# Interface swaps in a nanobody against phosphoenolpyruvate--glycerone phosphotransferase

The surface covered by the binder comprised a helix bearing glutamates and methionines, the loop after it, a short strand and part of a nearby helix. It belonged to phosphoenolpyruvate--glycerone phosphotransferase from Eubacteriales, and the binder was a 123-residue nanobody. All structures and binding outcomes here were computed, and none was measured in an experiment.

Target sequence: MVGILLVSHVQSLADGVKELAKMIAPSVPIVAIGGLPDGSPGTDVERIFSGLNEVDQGDGVMIFMDLGSAVMSTEMALEFDPNEKHIMQNAPMVEGTIVAASAIQAGSTLEEACSLVESQRNVDKF

Starting nanobody: EVQLVESGGGLVKPGGSLRLSCAASGRSISDFGMAWFRQAPGKEREFVSAIGRSGGIFYADSVKGRFTISRDNAKNSLYLQMNSLRAEDTAVYYCAANSYYRALRLPGSFDYWGQGTLVTVSS

This is the structural model for those sequences.
Amino acid sequence: MVGILLVSHVQSLADGVKELAKMIAPSVPIVAIGGLPDGSPGTDVERIFSGLNEVDQGDGVMIFMDLGSAVMSTEMALEFDPNEKHIMQNAPMVEGTIVAASAIQAGSTLEEACSLVESQRNVDKF
Amino acid sequence: EVQLVESGGGLVKPGGSLRLSCAASGRSISDFGMAWFRQAPGKEREFVSAIGRSGGIFYADSVKGRFTISRDNAKNSLYLQMNSLRAEDTAVYYCAANSYYRALRLPGSFDYWGQGTLVTVSS
Repeated sequence: MVGILLVSHVQSLADGVKELAKMIAPSVPIVAIGGLPDGSPGTDVERIFSGLNEVDQGDGVMIFMDLGSAVMSTEMALEFDPNEKHIMQNAPMVEGTIVAASAIQAGSTLEEACSLVESQRNVDKF
Repeated sequence: EVQLVESGGGLVKPGGSLRLSCAASGRSISDFGMAWFRQAPGKEREFVSAIGRSGGIFYADSVKGRFTISRDNAKNSLYLQMNSLRAEDTAVYYCAANSYYRALRLPGSFDYWGQGTLVTVSS
């Protein structure tokens, strides 16, 4: 099953997005990583890499980030043990995660879920 | 939807320098993670260097300290400055663009490829 990794500067934000996604996609593997090791806001490459390994079941991982500054930390984490099936998503964290989780719960492949997230990255709420 | 064209390859003596260029068209290279790969005859395509979207720069151990990757968004071009060239650097060099935000060291992470430019390092 495709996994979801959530990367935030704030642990409680990542945890909240995970909670919402699990309401609609209870079977989807989701790991929420936020903050520095000391609990202060920020991103930590080793924690991201550890979360990536935790959530990966062999069918790929979709990665969502709260802010663009998390992109550098996540890019570095990807290079520790490169895998073509670990893919960062350029989508709003909450909306993109829900689209991905729903698709994966319904049996989508990594490629199908990534394509759907991309196609819906700019969908308006109203 | 992005097209990549490499240039600047040629014949050079050991210890010499070359600068490779990769001109992009169709889309801005700022939208991609960009990389150089190379393939020697009878060998698999191998990673040389990359620039991520965030500006992170990566080198293969075999070229670190000798090669410098750079990009110029205004010219929509990627560059590879190759110094202190060695016989083992002989290969076809490929420019690649990564639209899916994947690890930059793997050829399978890249959707768009140039056709390559030959670099020969020979006495």

Residues are numbered sequentially along each chain, not by an antibody scheme. The starting model bound through two loops, CDR2 and CDR3. In CDR2, binder Arg53 and Ser54 hydrogen-bonded to target Glu75, and binder Phe58 lay against target Glu79. In CDR3, binder Tyr101 paired backbones with target Met88, while binder residues 102 to 106 covered target Glu79, Ile87 and the loop from Pro82 to Glu84.

Each mutant was built on the running best, initially this starting design, and compared with it. All swaps were in the binder.

## G52N and F58R

Applied to the starting design, G52N and F58R were predicted to be highly detrimental to binding. In CDR2, Gly52 had only grazed target Glu75, and Phe58 had rested on target Glu79. An arginine might seem a natural partner for that glutamate, but the mutant could not be placed reliably, so there was no evidence of a salt bridge.

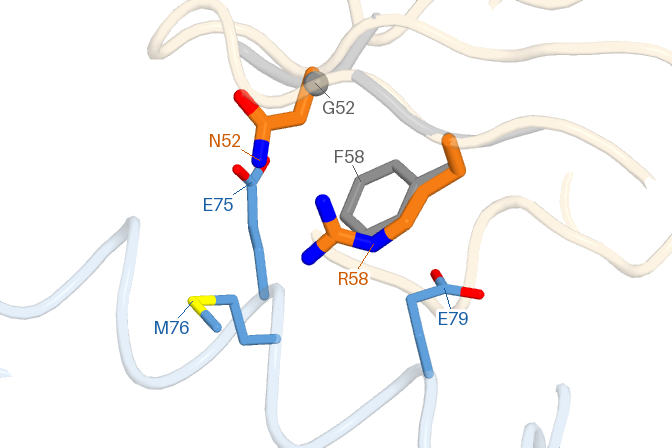
F58R and G52N laid onto the earlier pose, with old side chains gray, new ones orange, and target Glu75, Met76 and Glu79 blue. Here and below, any dashes link polar atoms that lie close in one sampled model; some don't hold up in repeat predictions, and the text doesn't count them.

## A103R and L104E

With A103R and L104E, predicted binding suffered badly. In CDR3, Ala103 had sat against target Pro82, and the backbone of Leu104 had hydrogen-bonded to target Glu79. Both swaps put charge where a nonpolar side chain had been. No dependable pose emerged, and their effects could not be separated.

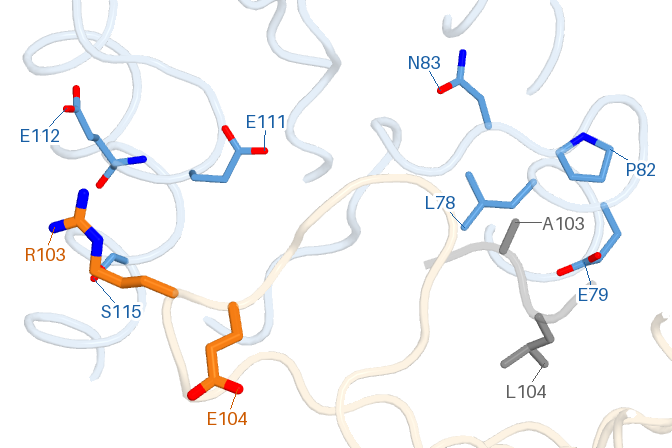
A103R and L104E overlaid on the earlier pose, near target Leu78, Glu79, Pro82 and Asn83.

## R53K, S54W and A103K

The modelled interface after R53K, S54W and A103K was plausibly far less stable. Binder Arg53 and Ser54 had bonded to target Glu75, with the serine also touching target Met72, and binder Ala103 had met target Pro82. Tryptophan and lysine may have crowded sites that held small residues, though the pose was too uncertain to check.

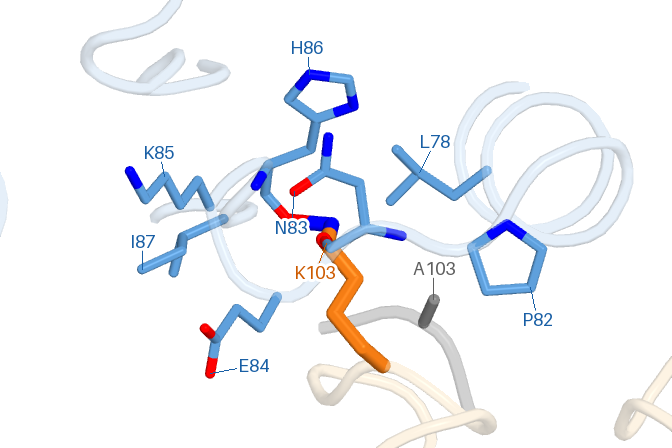
A103K with target Leu78 and the stretch from Pro82 to Ile87.

## S54V and F58K

Owing to S54V and F58K, the complex was predicted to weaken greatly. Valine lacked the hydroxyl that binder Ser54 had offered target Glu75, and lysine replaced the flat ring lying on target Glu79 with a flexible chain. Either CDR2 loss could have mattered, but the new contacts were unresolved.

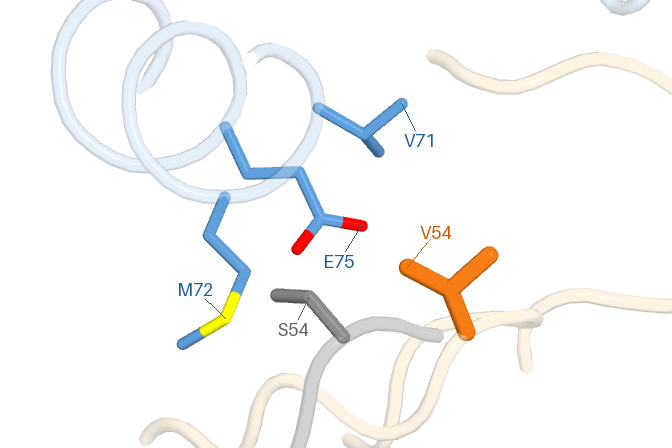
S54V beside target Val71, Met72 and Glu75.

## R102Q and L104F

Computed binding with R102Q and L104F worsened sharply. Binder Arg102 had leaned on Ile87 in the target strand, and binder Leu104 had reached target Glu79 through its backbone. Phenylalanine could in principle keep such a bond, so the old contacts offered no clear explanation, and the mutant gave no trustworthy new ones.

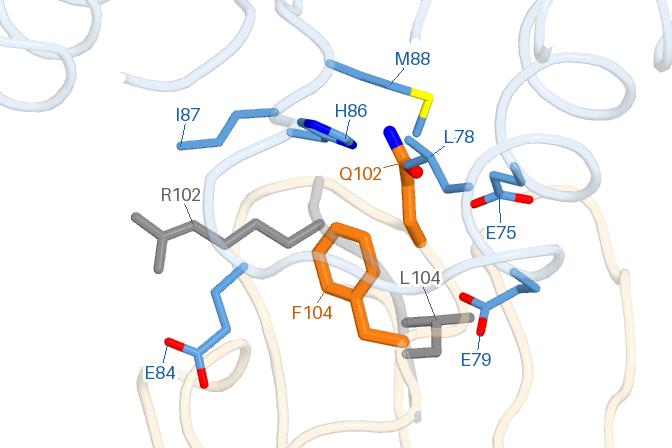
R102Q and L104F laid onto the earlier pose, with target Glu79, Glu84 and Ile87 among the residues drawn.

## R102W and L106V

The pair R102W and L106V was worth noting because it severely impaired predicted binding. Binder Arg102 had contacted target Ile87, while binder Leu106 had spanned target Pro82, Asn83 and Glu84. A rigid indole might have fitted poorly, or valine might have fallen short of the loop. Without a settled pose, both remained guesses.

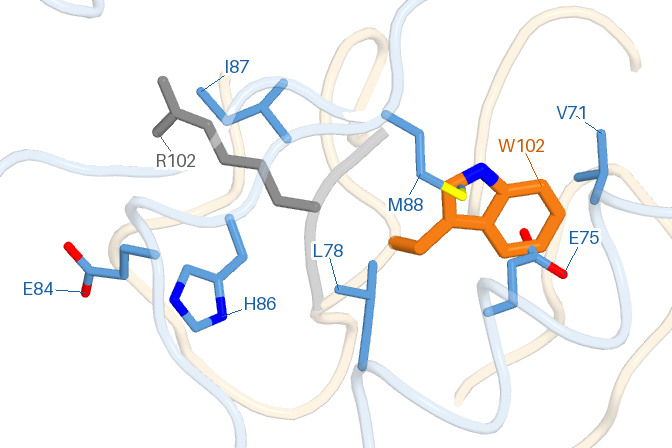
R102W overlaid on the earlier pose, near target Glu84, His86, Ile87 and Met88.

## L106W, G108V and S109D

Applied together, L106W, G108V and S109D were predicted to be very harmful to binding. Binder Leu106 had covered the target loop, and binder Gly108 and Ser109 had just brushed target Glu84. The swaps added bulk, restricted the CDR3 backbone and brought an acid near another acid. Any of these could explain why no reliable pose was found.

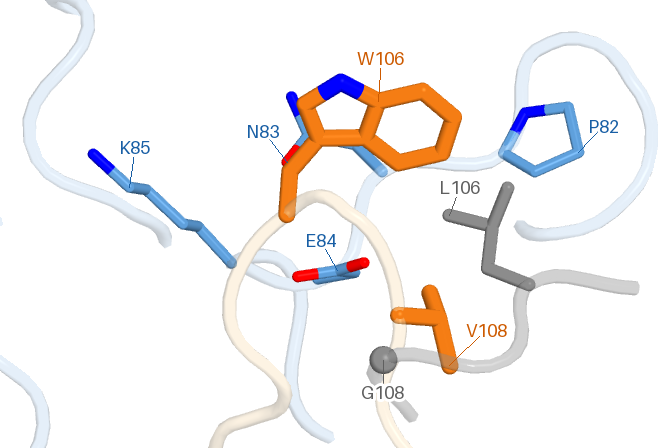
L106W and G108V laid onto the earlier pose, beside target Pro82, Asn83, Glu84 and Lys85.

## A103D

With A103D alone, predicted binding suffered heavily. The methyl group of binder Ala103 had nestled against target Pro82, whereas the aspartate mutant had no well-defined placement. Arginine and lysine here had also fared badly, albeit alongside other swaps. This suggested a snug, nonpolar site with little tolerance for larger residues of either charge.

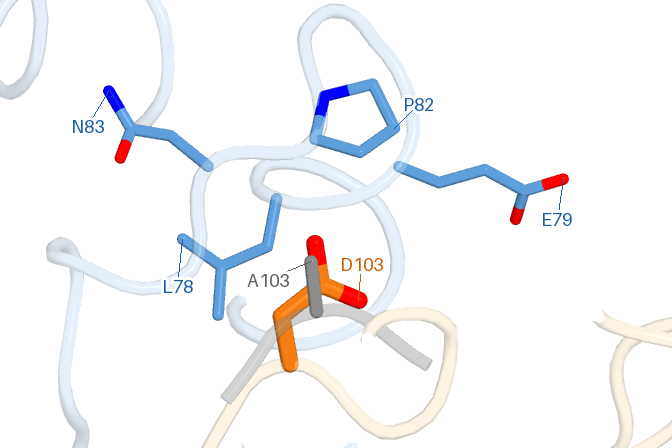
A103D among target Leu78, Glu79, Pro82 and Asn83.

## G52N and F58K

After G52N and F58K, the modelled interface was plausibly less stable. Binder Gly52 had skimmed target Glu75, and binder Phe58 had covered target Glu79. The decline was milder than when arginine accompanied the same asparagine, but the pose was again uncertain, and contacts could not explain the difference.

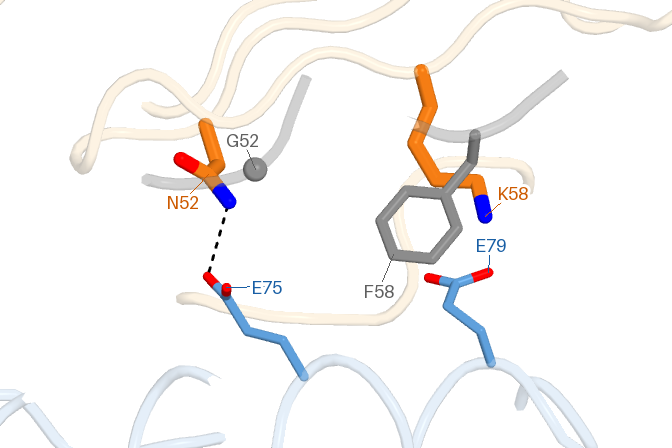
F58K and G52N with target Glu75 and Glu79.

## R53M, F58I and A103K

With R53M, F58I and A103K, the complex was expected to weaken markedly. The original residues had met target Glu75, Glu79 and Pro82, respectively, and their replacements could not be located with confidence. Lysine at binder position 103 was again a suspect, as was losing the ring at 58. The starting design remained the running best.

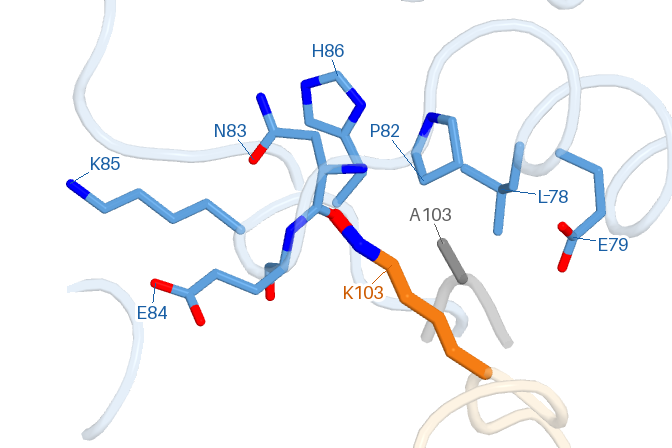
A103K near target Leu78, Glu79 and Pro82 through His86.

## G56N and Y101M

Predicted binding with G56N and Y101M improved greatly. In CDR2, Gly56 had made no steady contact, but Asn56 hydrogen-bonded to target Glu75 and the backbone of target Met72, and rested against target Met76. Binder Ser54 now reached Glu75 through its backbone instead of its side chain.

In CDR3, Met101 kept the backbone pairing and packing with target Met88 but gave up the tyrosine's contacts with target Asn90. The new amide, well suited to bonding with both a carboxylate and a backbone, seemed the likelier source of the gain, though neither swap was tested alone. Both were carried forward in the new running best.

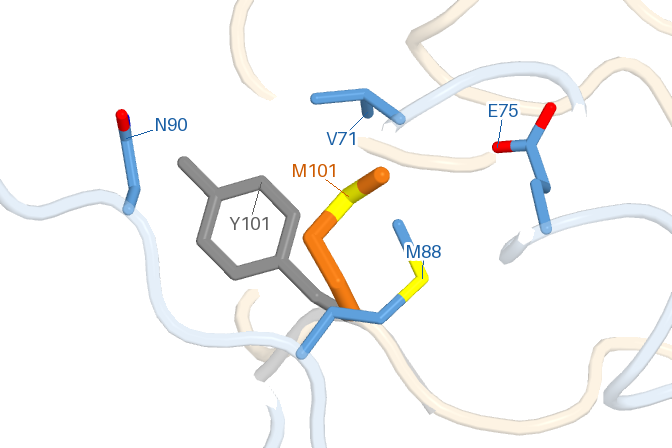
Y101M with target Val71, Glu75, Met88 and Asn90.

## F58R, M101Y and L106Y

The combination of F58R, M101Y and L106Y merited a note because it strongly impaired computed binding. Binder Phe58, Met101 and Leu106 had engaged target Glu79, Met88 and the Pro82 loop, respectively, and no credible pose remained. Since the starting design had accommodated Tyr101, suspicion fell mainly on the other two swaps. None was kept.

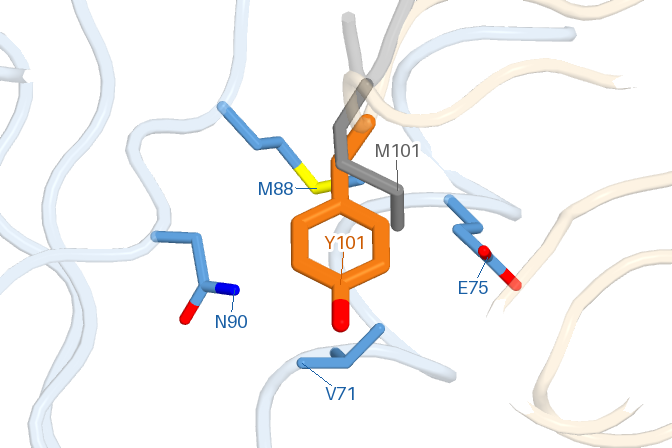
M101Y beside target Val71, Glu75, Met88 and Asn90.

## Y100R

Applied to the running best, Y100R was predicted to be beneficial for binding. In CDR3, Tyr100 had lain on target Ile87 and hydrogen-bonded to target Glu118. Arginine preserved the Ile87 contact, formed salt bridges with target Glu111 and Glu118, and hydrogen-bonded to target Ser115. Binder Ser54 also regained its side-chain bond to target Glu75.

The long, positively charged side chain apparently suited this acidic helix face. As the only swap it could take the credit, and the mutant became the running best.

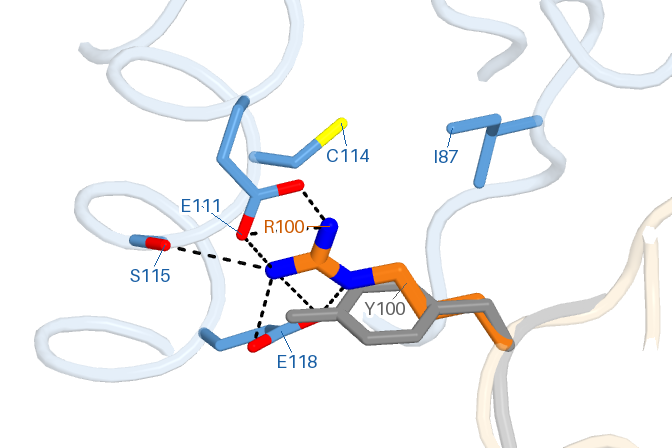
Y100R with target Ile87, Glu111, Cys114, Ser115 and Glu118.

## M101Y and G108S

As for M101Y and G108S, predicted binding was essentially unaffected. Binder Tyr101 made the same backbone bond and packing with target Met88 as methionine had. Binder Ser108 turned a glancing contact with target Glu84 into a hydrogen bond, perhaps one worth little more than the bonds to water it replaced. The running best was unchanged.

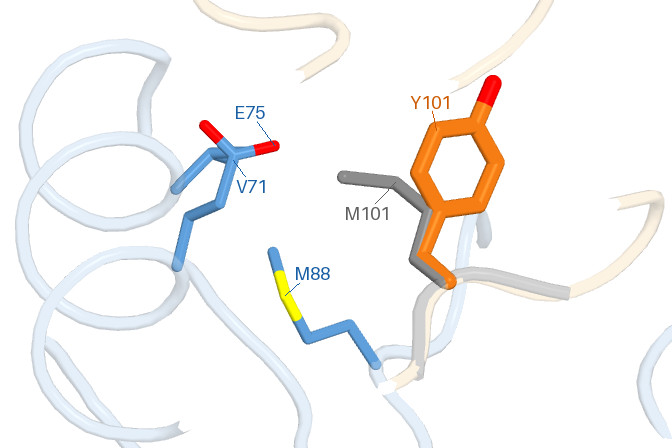
M101Y near target Val71, Glu75 and Met88.

## M101V and L104I

The computed interface after M101V and L104I was plausibly less stable. Both residues kept their backbone bonds, and binder Val101 and Ile104 added packing against target Glu75 and Glu79, respectively. Binder Arg102 also picked up target Glu84.

However, binder Asn56 lost touch with target Met76, and binder Arg105 lost its backbone bond to target Glu79 and its contact with target Pro82. Side chains that branch close to the backbone may have shifted CDR3 at the neighbours' expense. Neither swap was kept.

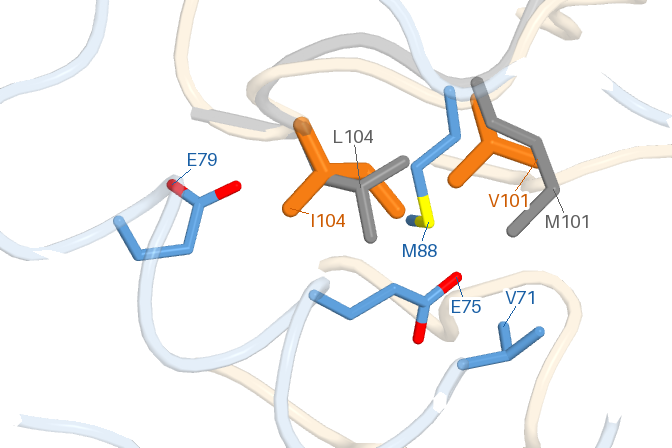
M101V and L104I with target Val71, Glu75, Glu79 and Met88.

## G52S, R53L and M101Y

Owing to G52S, R53L and M101Y, the complex was predicted to strengthen. Where glycine had hardly reached target Glu75, binder Ser52 pressed against it and formed a hydrogen bond. Binder Leu53 kept the backbone bond to that glutamate, which did not depend on an arginine side chain.

Binder Tyr101 held on to target Met88 and extended to target Glu75 and Leu78. Nearby, binder Arg102 gained packing with target Glu84 and a bond to its backbone, and binder Arg105 gained packing with target Glu79. A small hydroxyl donor beside Glu75 was a reasonable explanation, but no swap was isolated. All three entered the running best.

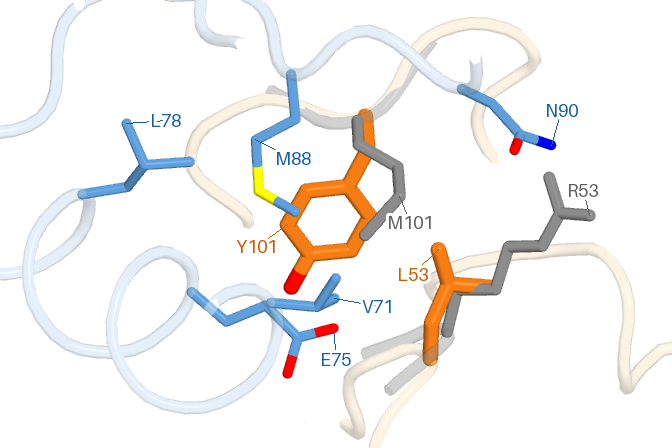
M101Y and R53L with target Val71, Glu75, Leu78, Met88 and Asn90.

## L106P

L106P made predicted binding much worse. Binder Leu106 had stretched across target Pro82, Asn83 and Glu84, whereas proline reached only Pro82. Binder Asn56 and Arg100 also lost their packing with target Met76 and Ile87, respectively, and binder Arg105 lost its backbone bond to target Glu79. Proline's short reach and constrained backbone probably disturbed how CDR3 sat, and the swap was dropped.

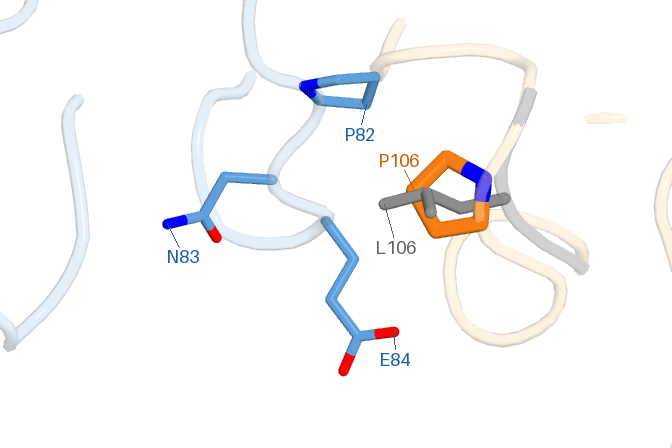
L106P against target Pro82, Asn83 and Glu84.

## S54M and F58L

S54M and F58L deserved a look because they greatly impaired predicted binding. Binder Met54 touched more of the target helix, adding Gly68, Val71 and Glu75 to Met72, but lacked the serine's side-chain bond to Glu75. Binder Leu58 still lay on target Glu79.

Around them, binder Ser52 lost its packing and Leu53 its backbone bond with target Glu75, and binder Asn56 parted from target Met76. The larger methionine may have pushed CDR2 out of position, although the missing ring could also have contributed. Neither swap was carried forward.

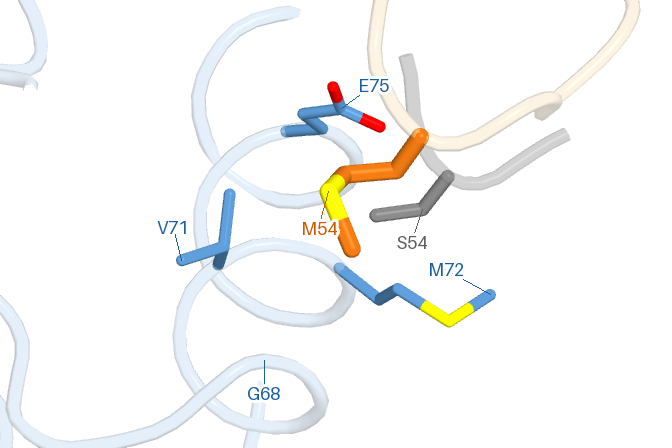
S54M with target Gly68, Val71, Met72 and Glu75.

## The design carrying G52S, R53L, G56N and Y100R

The best design overall differed from the start by G52S, R53L, G56N and Y100R, with position 101 back at tyrosine. It was predicted to bind far better than the starting nanobody, and its interface was modelled with confidence.

Final sequence: EVQLVESGGGLVKPGGSLRLSCAASGRSISDFGMAWFRQAPGKEREFVSAISLSGNIFYADSVKGRFTISRDNAKNSLYLQMNSLRAEDTAVYYCAANSRYRALRLPGSFDYWGQGTLVTVSS

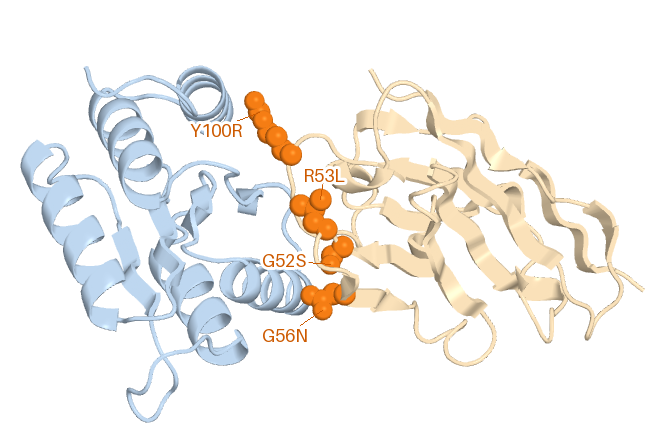
The whole final complex, with the target pale blue, the binder pale orange and the side chains that differ from the start as orange spheres.

## What this target wants from a binder

Around target Glu75, the predictions favored compact hydrogen-bonding side chains in CDR2: serine at 52 and 54, and asparagine at 56. Binder position 53 worked through its backbone, as either arginine or leucine. Toward target Glu111, Ser115 and Glu118, they favored arginine at binder position 100, the only gain traced to a single swap.

Binder position 101 paired backbones with target Met88 and accepted tyrosine or methionine. Target Glu79 was held by the binder's Phe58 ring, Leu104 backbone and Arg105 salt bridge. Along the target loop and strand, the favored binder residues were a long arginine at 102, a small alanine at 103 and leucine at 106.

The clearest things to avoid were aspartate at 103 and proline at 106, each very costly to predicted binding on its own. Every mutant that replaced binder Ser54, Phe58, Arg102 or Leu104 also fared worse, though always with other swaps present. Despite the acidic surface, mutants adding positive charge at 58 or 103 never came out ahead. The predictions favored charge where it could reach a partner while the surrounding packing and backbone bonds stayed in place.